Side-chain changes in a minibinder against a DUF7079 protein

The starting design was a helical minibinder of 94 residues, modelled against a DUF7079 domain-containing protein from Pseudomonadota. All structures and binding outcomes described here came from computation, and none was measured.

Target sequence: MALDPSQRRRLRHALSDAFVDTLLEPEDIARRIKGVDPALLERLFFEEVAPVCHGNLLSPAPAVWTAFDKAWLEEAIERRLARQRSSALRRWHERCLVAWLRWRYADTWRAIAGAL

Starting binder sequence: DEEEDEDFDELFEKLLSALKNNPGNIEEQADFIQEYFFSDEDLTAEEAKAIIKVLRAFIAQNPGSEEYESLLEIIEMFLDYLEVLIEALEEEEQ

Computed backbone of the complex, before any changes:
Amino acid sequence: MALDPSQRRRLRHALSDAFVDTLLEPEDIARRIKGVDPALLERLFFEEVAPVCHGNLLSPAPAVWTAFDKAWLEEAIERRLARQRSSALRRWHERCLVAWLRWRYADTWRAIAGAL
Amino acid sequence: DEEEDEDFDELFEKLLSALKNNPGNIEEQADFIQEYFFSDEDLTAEEAKAIIKVLRAFIAQNPGSEEYESLLEIIEMFLDYLEVLIEALEEEEQ
Repeated sequence: MALDPSQRRRLRHALSDAFVDTLLEPEDIARRIKGVDPALLERLFFEEVAPVCHGNLLSPAPAVWTAFDKAWLEEAIERRLARQRSSALRRWHERCLVAWLRWRYADTWRAIAGAL
Repeated sequence: DEEEDEDFDELFEKLLSALKNNPGNIEEQADFIQEYFFSDEDLTAEEAKAIIKVLRAFIAQNPGSEEYESLLEIIEMFLDYLEVLIEALEEEEQ
């Protein structure tokens, strides 16, 4: 919300590591995002990062296995947000998707938040 | 036109077959729903109708389950969205 753009990009990338096809390391992620309001981090995680990254966990041969490319991630998130600004139907779709992701990845978020 | 009709029929059968192959496994069914129904691709009206049929079959398979209550509520919200999306897409064709 009131984050410096560079900080927002850094937080987004740190959170994206939850969706890389490796064992989740919540302490490593938490260390990189510590010091920021947890409620803001939760919103970034479910509303901006998860929608772009969740498909990587569903692939039997995921394209991303070490880290998401930073430039790609930023472009994908901003494109997704821009679509929501221009369409009420897209905002409705995104609300459904975010509700689903909150249900599906609640344990993932709890692990990260518990390590803050 | 025939190619488009066959593509739609193949998608519908693929979606139903994937759901059928994972009976009683909520986590695998959720992965299937997430992969195919919450894809970020723009849907056609026919694709949205196929998704509605599959999601209603999923609900019928799990009627009134307390264990699934929040999941089913989310699916019902998405079904409402799909119905409105179909109306919008068909109006644009007019």

The binder laid its second and fourth helices against a target helix bearing Leu89, Trp92, Cys96, Trp100 and Trp103. Binder Ala30, Ile33, Leu71, Ile74 and Ile75 gathered around that helix's Trp100, while binder Gln34 hydrogen-bonded to the target's His54, Trp100 and Tyr105. Acidic binder residues met target arginines nearby. Each mutant was made from the best design so far, called the parent, and compared with it.

The first mutant combined Ile74→Phe and Met77→Glu in the fourth helix, and the model expected greatly diminished binding. Ile74 had rested against the target's Ala99, Trp100 and Trp103, but Phe kept only Ala99, suggesting that its rigid ring fitted poorly beside the tryptophans. Glu77 still met target Cys96, though it brought a charge to a largely nonpolar surface. The parent was retained.

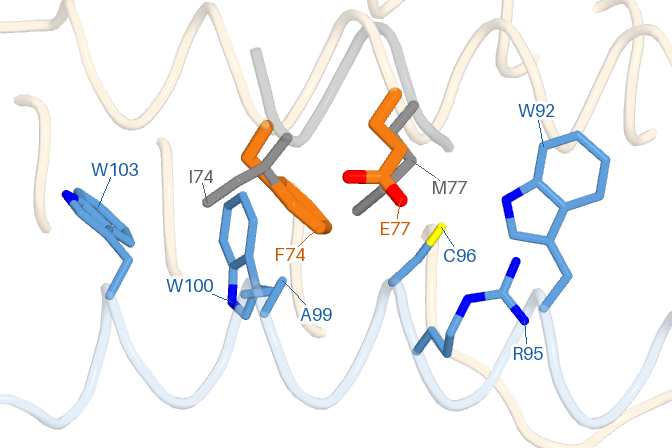
Ile74→Phe and Met77→Glu near target Cys96, Ala99, Trp100 and Trp103, with old side chains in gray, new ones in orange and target residues in blue. Dashes in these pictures mark polar contacts in a single prediction; the text follows the consensus of the predictions, so the two can differ.

The mutant with Asp40→Glu and Ile75→Gly was predicted to lose much affinity. Asp40, in a loop, had formed salt bridges with the target's Arg80, Arg83 and Arg90, whereas Glu, equally charged but longer, found no lasting partner. Gly75 gave up the contact with target Trp100 and may also have loosened the fourth helix.

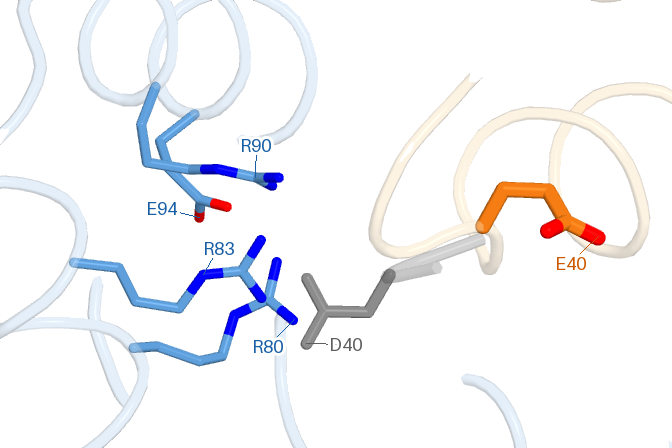
Asp40→Glu near target Arg80, Arg83 and Arg90.

Together, Asp40→Gly, Leu71→Ser and Asp80→Ser severely impaired predicted binding. The model could not place this mutant reliably, so its contacts were unknown. The changes removed the loop's charge at position 40 and a leucine that had covered the target's Trp100 and Trp103. Binder Asp80 had only grazed target Trp92 and seemed the least likely cause.

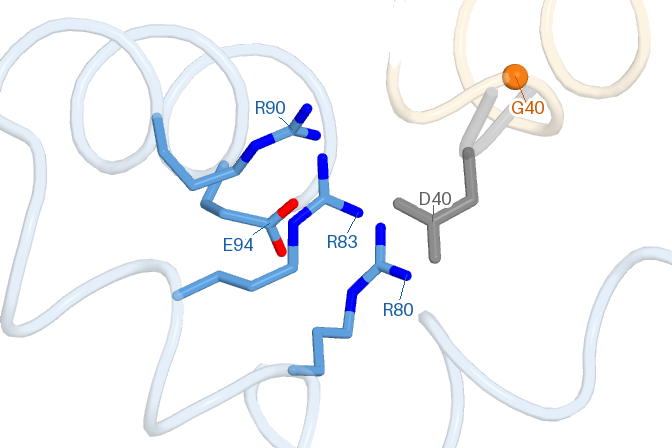
Asp40→Gly, laid onto the parent's pose, near target Arg80, Arg83 and Arg90.

Given Ile51→Phe and Phe78→Ile, the model expected improved binding. Position 51, in the third helix, made no lasting contact with the target as either residue. Ile78 lay against target Cys96 as Phe had, and binder Tyr81 now reached that cysteine too, although binder Leu71 lost target Trp100. The smaller residue at 78 may have let the helix settle more closely, but an internal effect of Phe51 was also possible. This mutant became the parent.

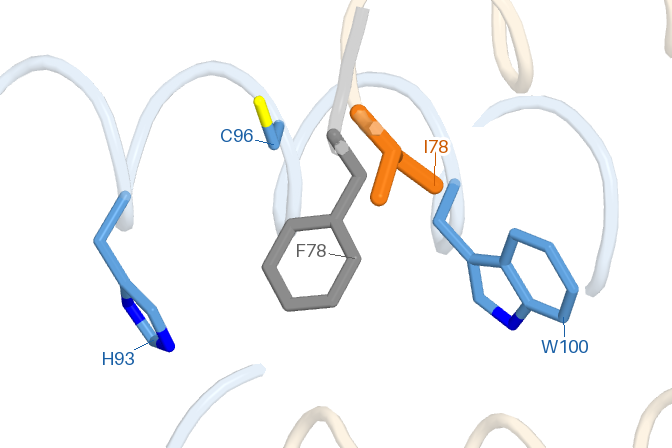
Phe78→Ile near target His93, Cys96 and Trp100.

The mutant carrying Phe37→Leu, Leu85→Met and Ala88→Ile was predicted to keep about the affinity of the parent. Position 37 stayed clear of the target, and position 85 still only brushed target Leu89. Ile88 made fuller contact with that leucine than Ala had, but the set brought no evident gain and was not carried forward.

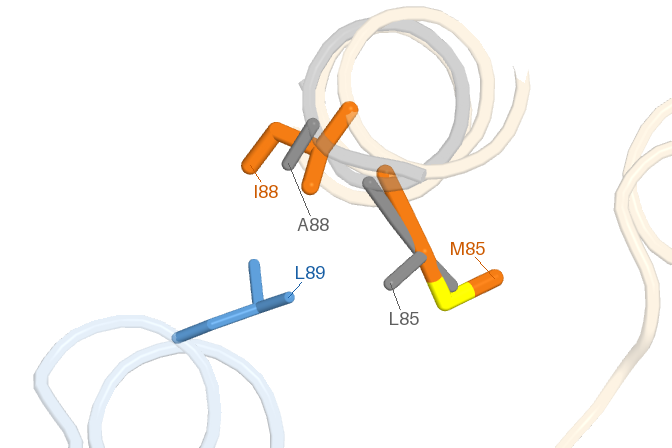
Ala88→Ile and Leu85→Met beside target Leu89.

Phe38→Arg, Met77→His and Tyr81→Ile greatly weakened modelled binding, and no dependable complex emerged. In the parent, Phe38 had lain against the target's Leu97 and Trp100, Met77 against its Cys96 and Ala99, and Tyr81 along its Leu89, Trp92, His93 and Cys96. Removing both aromatic rings and adding polar groups presumably spoiled this broad hydrophobic contact.

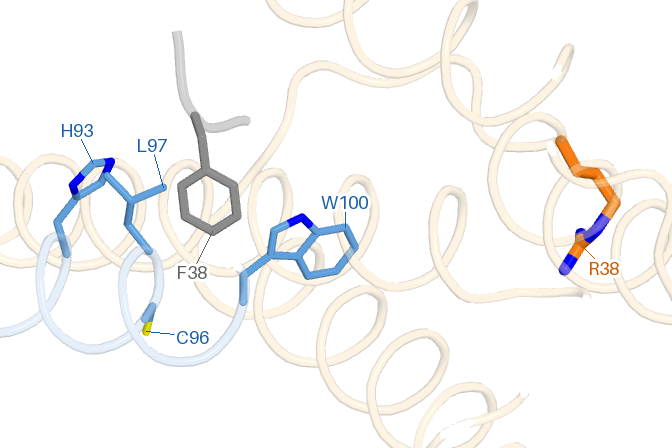
Phe38→Arg, laid onto the parent's pose, near target Leu97 and Trp100.

With Phe38→Asp and Asp40→Glu, the model expected diminished binding. Asp38 left the target's Leu97 and Trp100, instead hydrogen-bonding to its His54 and pairing with its Arg80. Glu40 traded that arginine for a salt bridge with target Arg79 and a backbone hydrogen bond with Arg83, while binder Phe37 came against target His93 and Leu97. These new contacts apparently did not repay the loss of the ring and the original pairing.

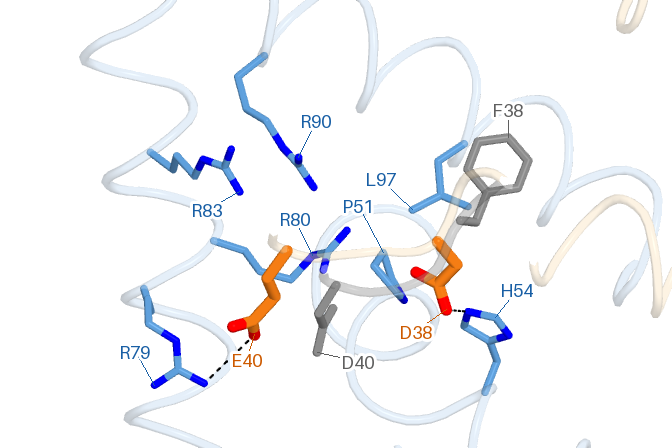
Phe38→Asp and Asp40→Glu among target His54, Arg79, Arg80, Arg83 and Leu97.

The Ile74→Glu, Tyr81→Leu mutant was predicted to suffer a large loss of affinity, and its position on the target was uncertain. Glu74 put a carboxylate where Ile had met the target's Ala99, Trp100 and Trp103, a costly place to shed water. Leu81 remained hydrophobic but probably could not span the surface from target Leu89 to Cys96 as tyrosine had.

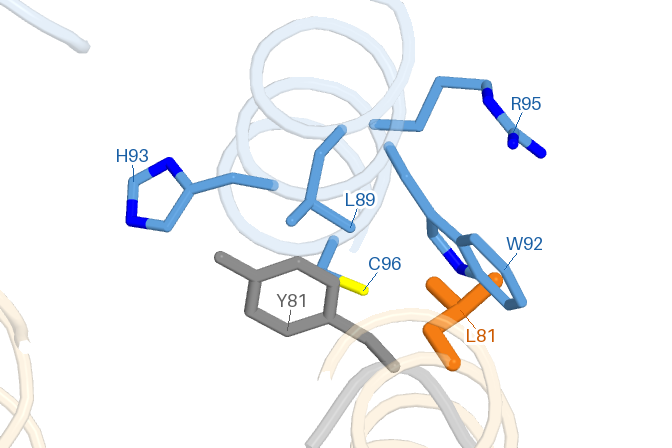
Tyr81→Leu, laid onto the parent's pose, near target Leu89, Trp92, His93 and Cys96.

Ala30→Arg, Asp31→Lys and Glu35→Arg, all in the second helix, impaired predicted binding. Arg30 kept target Trp103 but lost Trp100 and brought its charge close to the target's Arg104. Lys31 still touched target Leu58 but could not replace Asp's salt bridge to Arg104, and position 35 remained peripheral. Positive charge seemed ill suited to this arginine-rich target.

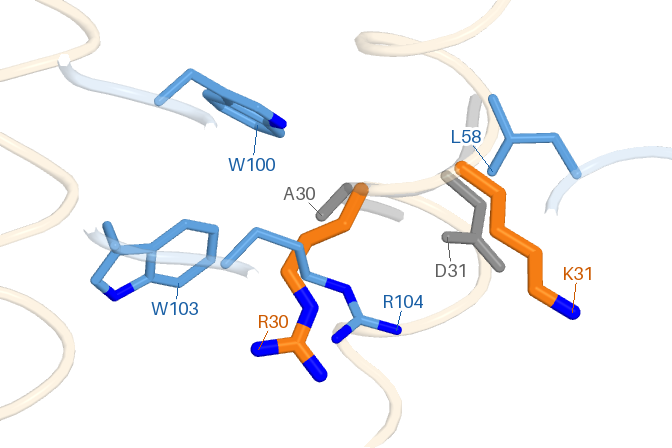
Ala30→Arg and Asp31→Lys near target Leu58, Trp100, Trp103 and Arg104.

Given Phe38→Met, Asp42→Asn and Leu71→Phe, the model expected far weaker binding. Met38 kept target Leu97 but exchanged Trp100 for Cys96, and neutral Asn42 lost the salt bridges to the target's Arg83 and Arg90. Phe71 reached target Trp100 as well as Trp103, yet this wider contact did not rescue the mutant.

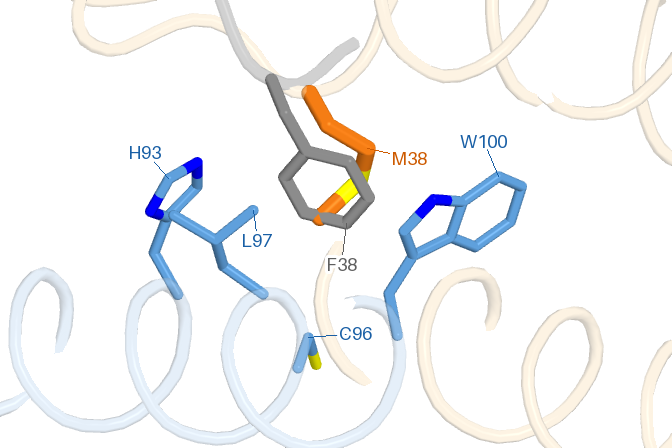
Phe38→Met near target Cys96, Leu97 and Trp100.

The mutant with Ile33→Ala and Tyr81→Asp was predicted to lose much of its affinity, and the model found no convincing way to seat it. Ala33 shortened a side chain that had leaned on target Trp100, and Asp81 put a small charged group in place of the ring beside target Trp92. Each replacement of Tyr81 had now given an uncertain complex, though always alongside other changes.

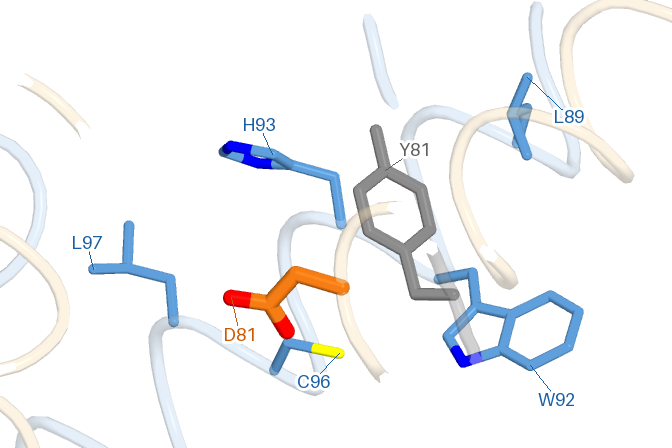
Tyr81→Asp, laid onto the parent's pose, near target Leu89, Trp92, His93 and Cys96.

Glu27→Gln, Ile74→Ala and Ala88→Ile together improved predicted binding. Gln27 lay against target Arg104, which Glu had only skimmed, and Ile88 again settled on target Leu89. Ala74 kept target Ala99 but gave up Trp100 and Trp103. Elsewhere, binder Phe58 gained target Trp103 and binder Met77 gained target Arg95, while binder Asp42 lost its bridge to target Arg83. A small residue at 74 may have made room for a closer fit, although its share of the gain could not be separated. This mutant became the parent.

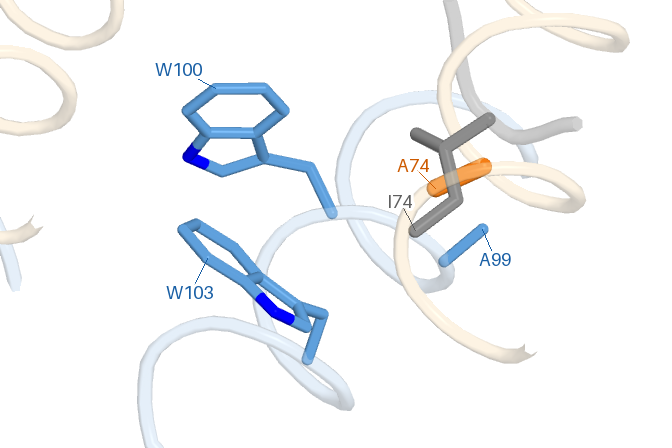
Ile74→Ala near target Ala99, Trp100 and Trp103.

With Ala30→Gly and Leu85→Met, the model expected greatly diminished binding. Ala30 had nestled against the target's Trp100 and Trp103, but Gly made only faint contact with Trp100, and binder Phe58 lost Trp103 as well. Met85 made firmer contact with target Leu89 than Leu had. Since Met85 had appeared earlier in a neutral mutant, suspicion fell on the glycine.

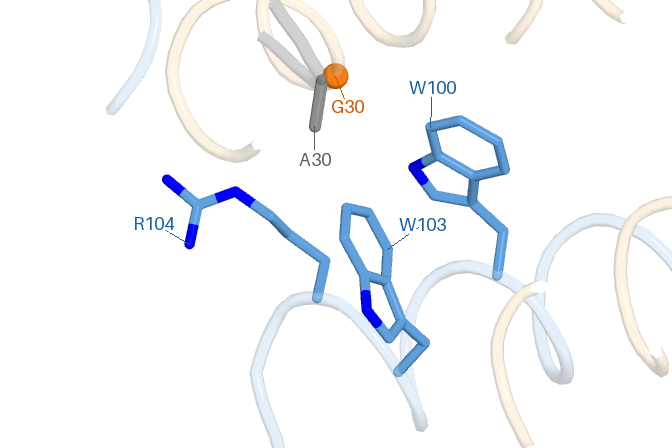
Ala30→Gly near target Trp100, Trp103 and Arg104.

The mutant carrying Asp31→His, Ser70→Val and Ile75→Met was predicted to lose affinity heavily. His31 kept target Leu58 but lacked the salt bridge to Arg104. Val70 pressed more fully on target Trp103 than Ser had, and position 75 stayed marginal to target Trp100. Binder Phe58 lost both tryptophans and binder Met77 lost target Arg95, suggesting a wider disturbance of the fit.

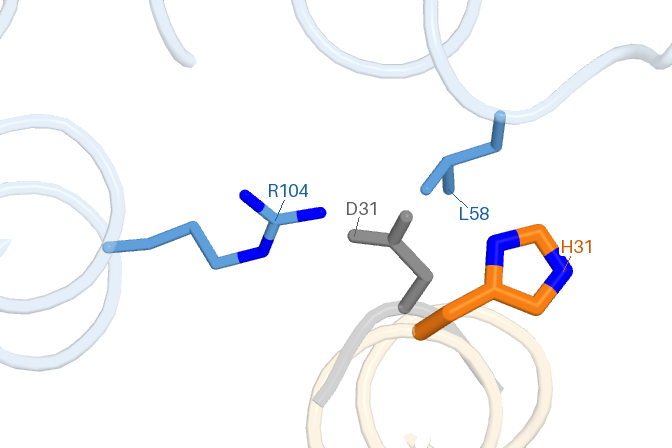
Asp31→His near target Leu58 and Arg104.

Ile26→Asn, Asp40→Glu and Phe58→Trp sharply reduced modelled binding. Polar Asn26 lost the hold that Ile had on target Trp103, and Trp58, although larger than Phe, kept only target Trp100. Glu40 again failed to pair with target Arg80, and binder Asp42's renewed bridge to target Arg83 evidently did not compensate.

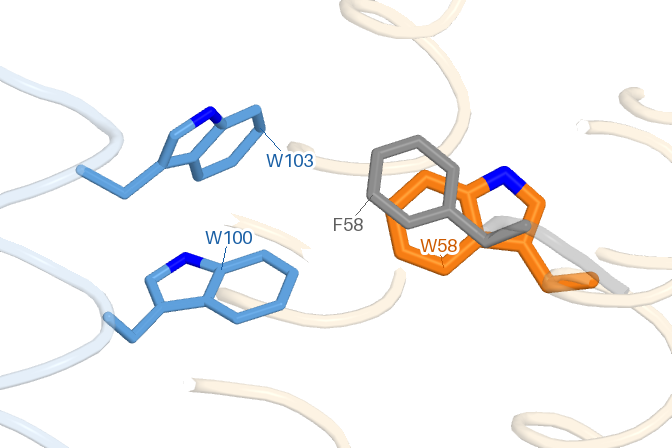
Phe58→Trp near target Trp100 and Trp103.

Given Gln34→Gly and Phe37→Leu, the model expected weaker binding. Gly34 had no amide to hydrogen-bond with the target's His54, Trp100 and Tyr105, and no side chain to lie against its Leu58. Leu37 only brushed target His93. Binder Phe58 lost both target tryptophans, although binder Leu71 regained Trp100. As Leu37 had featured in the neutral mutant, the missing glutamine was the likelier cause.

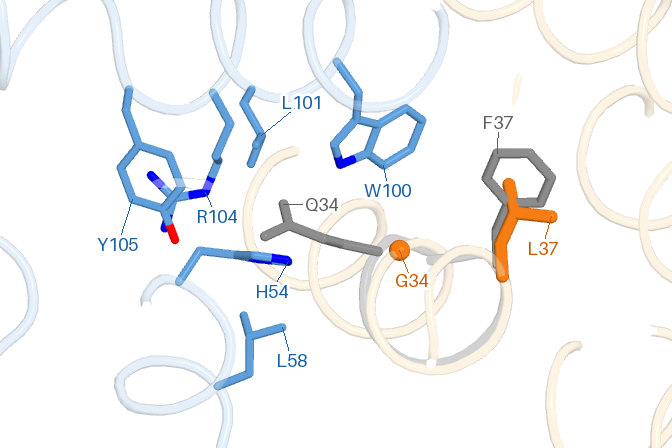
Gln34→Gly and Phe37→Leu near target His54, Leu58, Trp100 and Tyr105.

The Ile26→Phe, Gln34→Glu, Phe38→Glu mutant was predicted to bind far more weakly, with no trustworthy placement on the target. Phe26 added bulk where Ile had met target Trp103. Glu34 resembled Gln in shape but could not donate side-chain hydrogen bonds, and Glu38 replaced the ring beside the target's Leu97 and Trp100. Burying these carboxylates was probably costly.

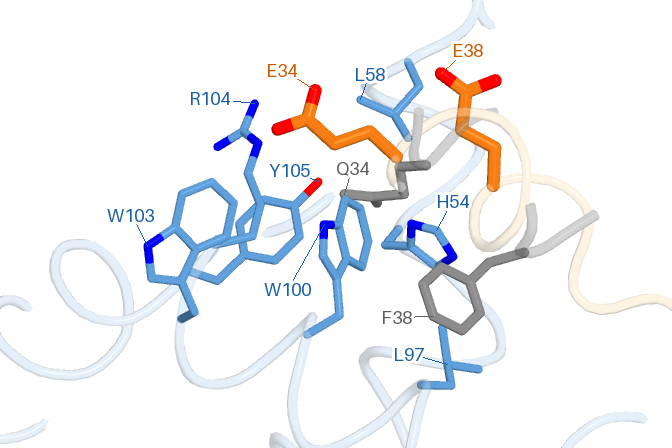
Gln34→Glu and Phe38→Glu near target His54, Leu97, Trp100 and Tyr105.

Gly24→Thr and Ala30→Gly greatly impaired predicted binding. Position 24 made no lasting target contact either way, though Thr might have strained its loop. Gly30 only skimmed the target's Trp100 and Trp103. Both mutants containing Gly30 had thus fared badly, suggesting that alanine's methyl group mattered, whether by filling space or by steadying the helix.

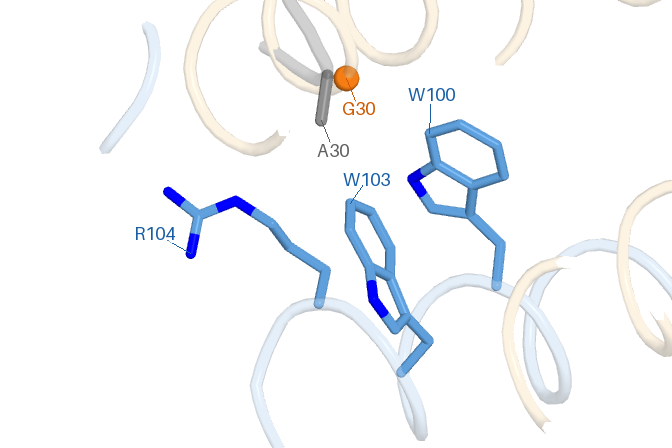
Ala30→Gly beside target Trp100 and Trp103.

The best design overall was therefore the twelfth mutant, which carried Glu27→Gln, Ile51→Phe, Ile74→Ala, Phe78→Ile and Ala88→Ile. It was predicted to bind far better than the starting design, and its interface was modelled with confidence.

Final binder sequence: DEEEDEDFDELFEKLLSALKNNPGNIQEQADFIQEYFFSDEDLTAEEAKAFIKVLRAFIAQNPGSEEYESLLEAIEMILDYLEVLIEILEEEEQ

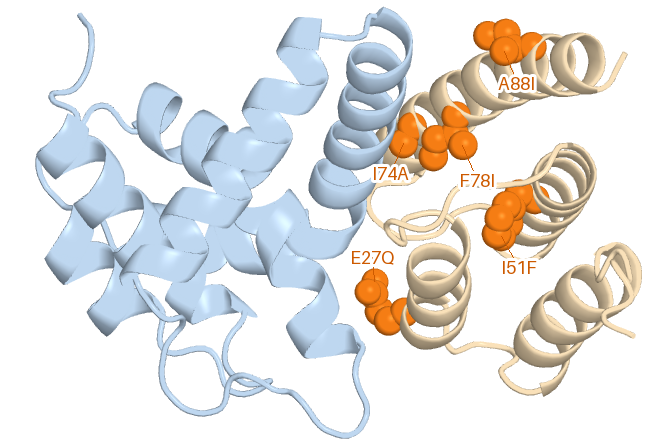
The final complex, with the target in pale blue, the binder in pale orange and side chains that differ from the start as orange spheres.

Because every mutant combined changes, preferences at single positions remained inferences. The predictions favored a close hydrophobic fit around the target's Trp100 and Trp103, supplied by binder Ile26, Ala30, Ile33, Phe38, Phe58 and Leu71, with alanine at 74 and isoleucine at 78. Further along, they favored binder Met77 and the broad ring of Tyr81 near target Cys96, with Val84 on target Trp92. Binder Ile88 covered target Leu89, though its benefit was unproven.

Among polar contacts, the predictions favored the amide of binder Gln34 between the target's His54, Trp100 and Tyr105, and short acidic side chains at binder positions 31 and 40, facing target Arg104 and Arg80. They disfavored positive charge near target Arg104, glycine at binder positions 30 and 34, a larger ring at 58, phenylalanine or glutamate at 74, and any tested substitute for Phe38, Asp40 or Tyr81.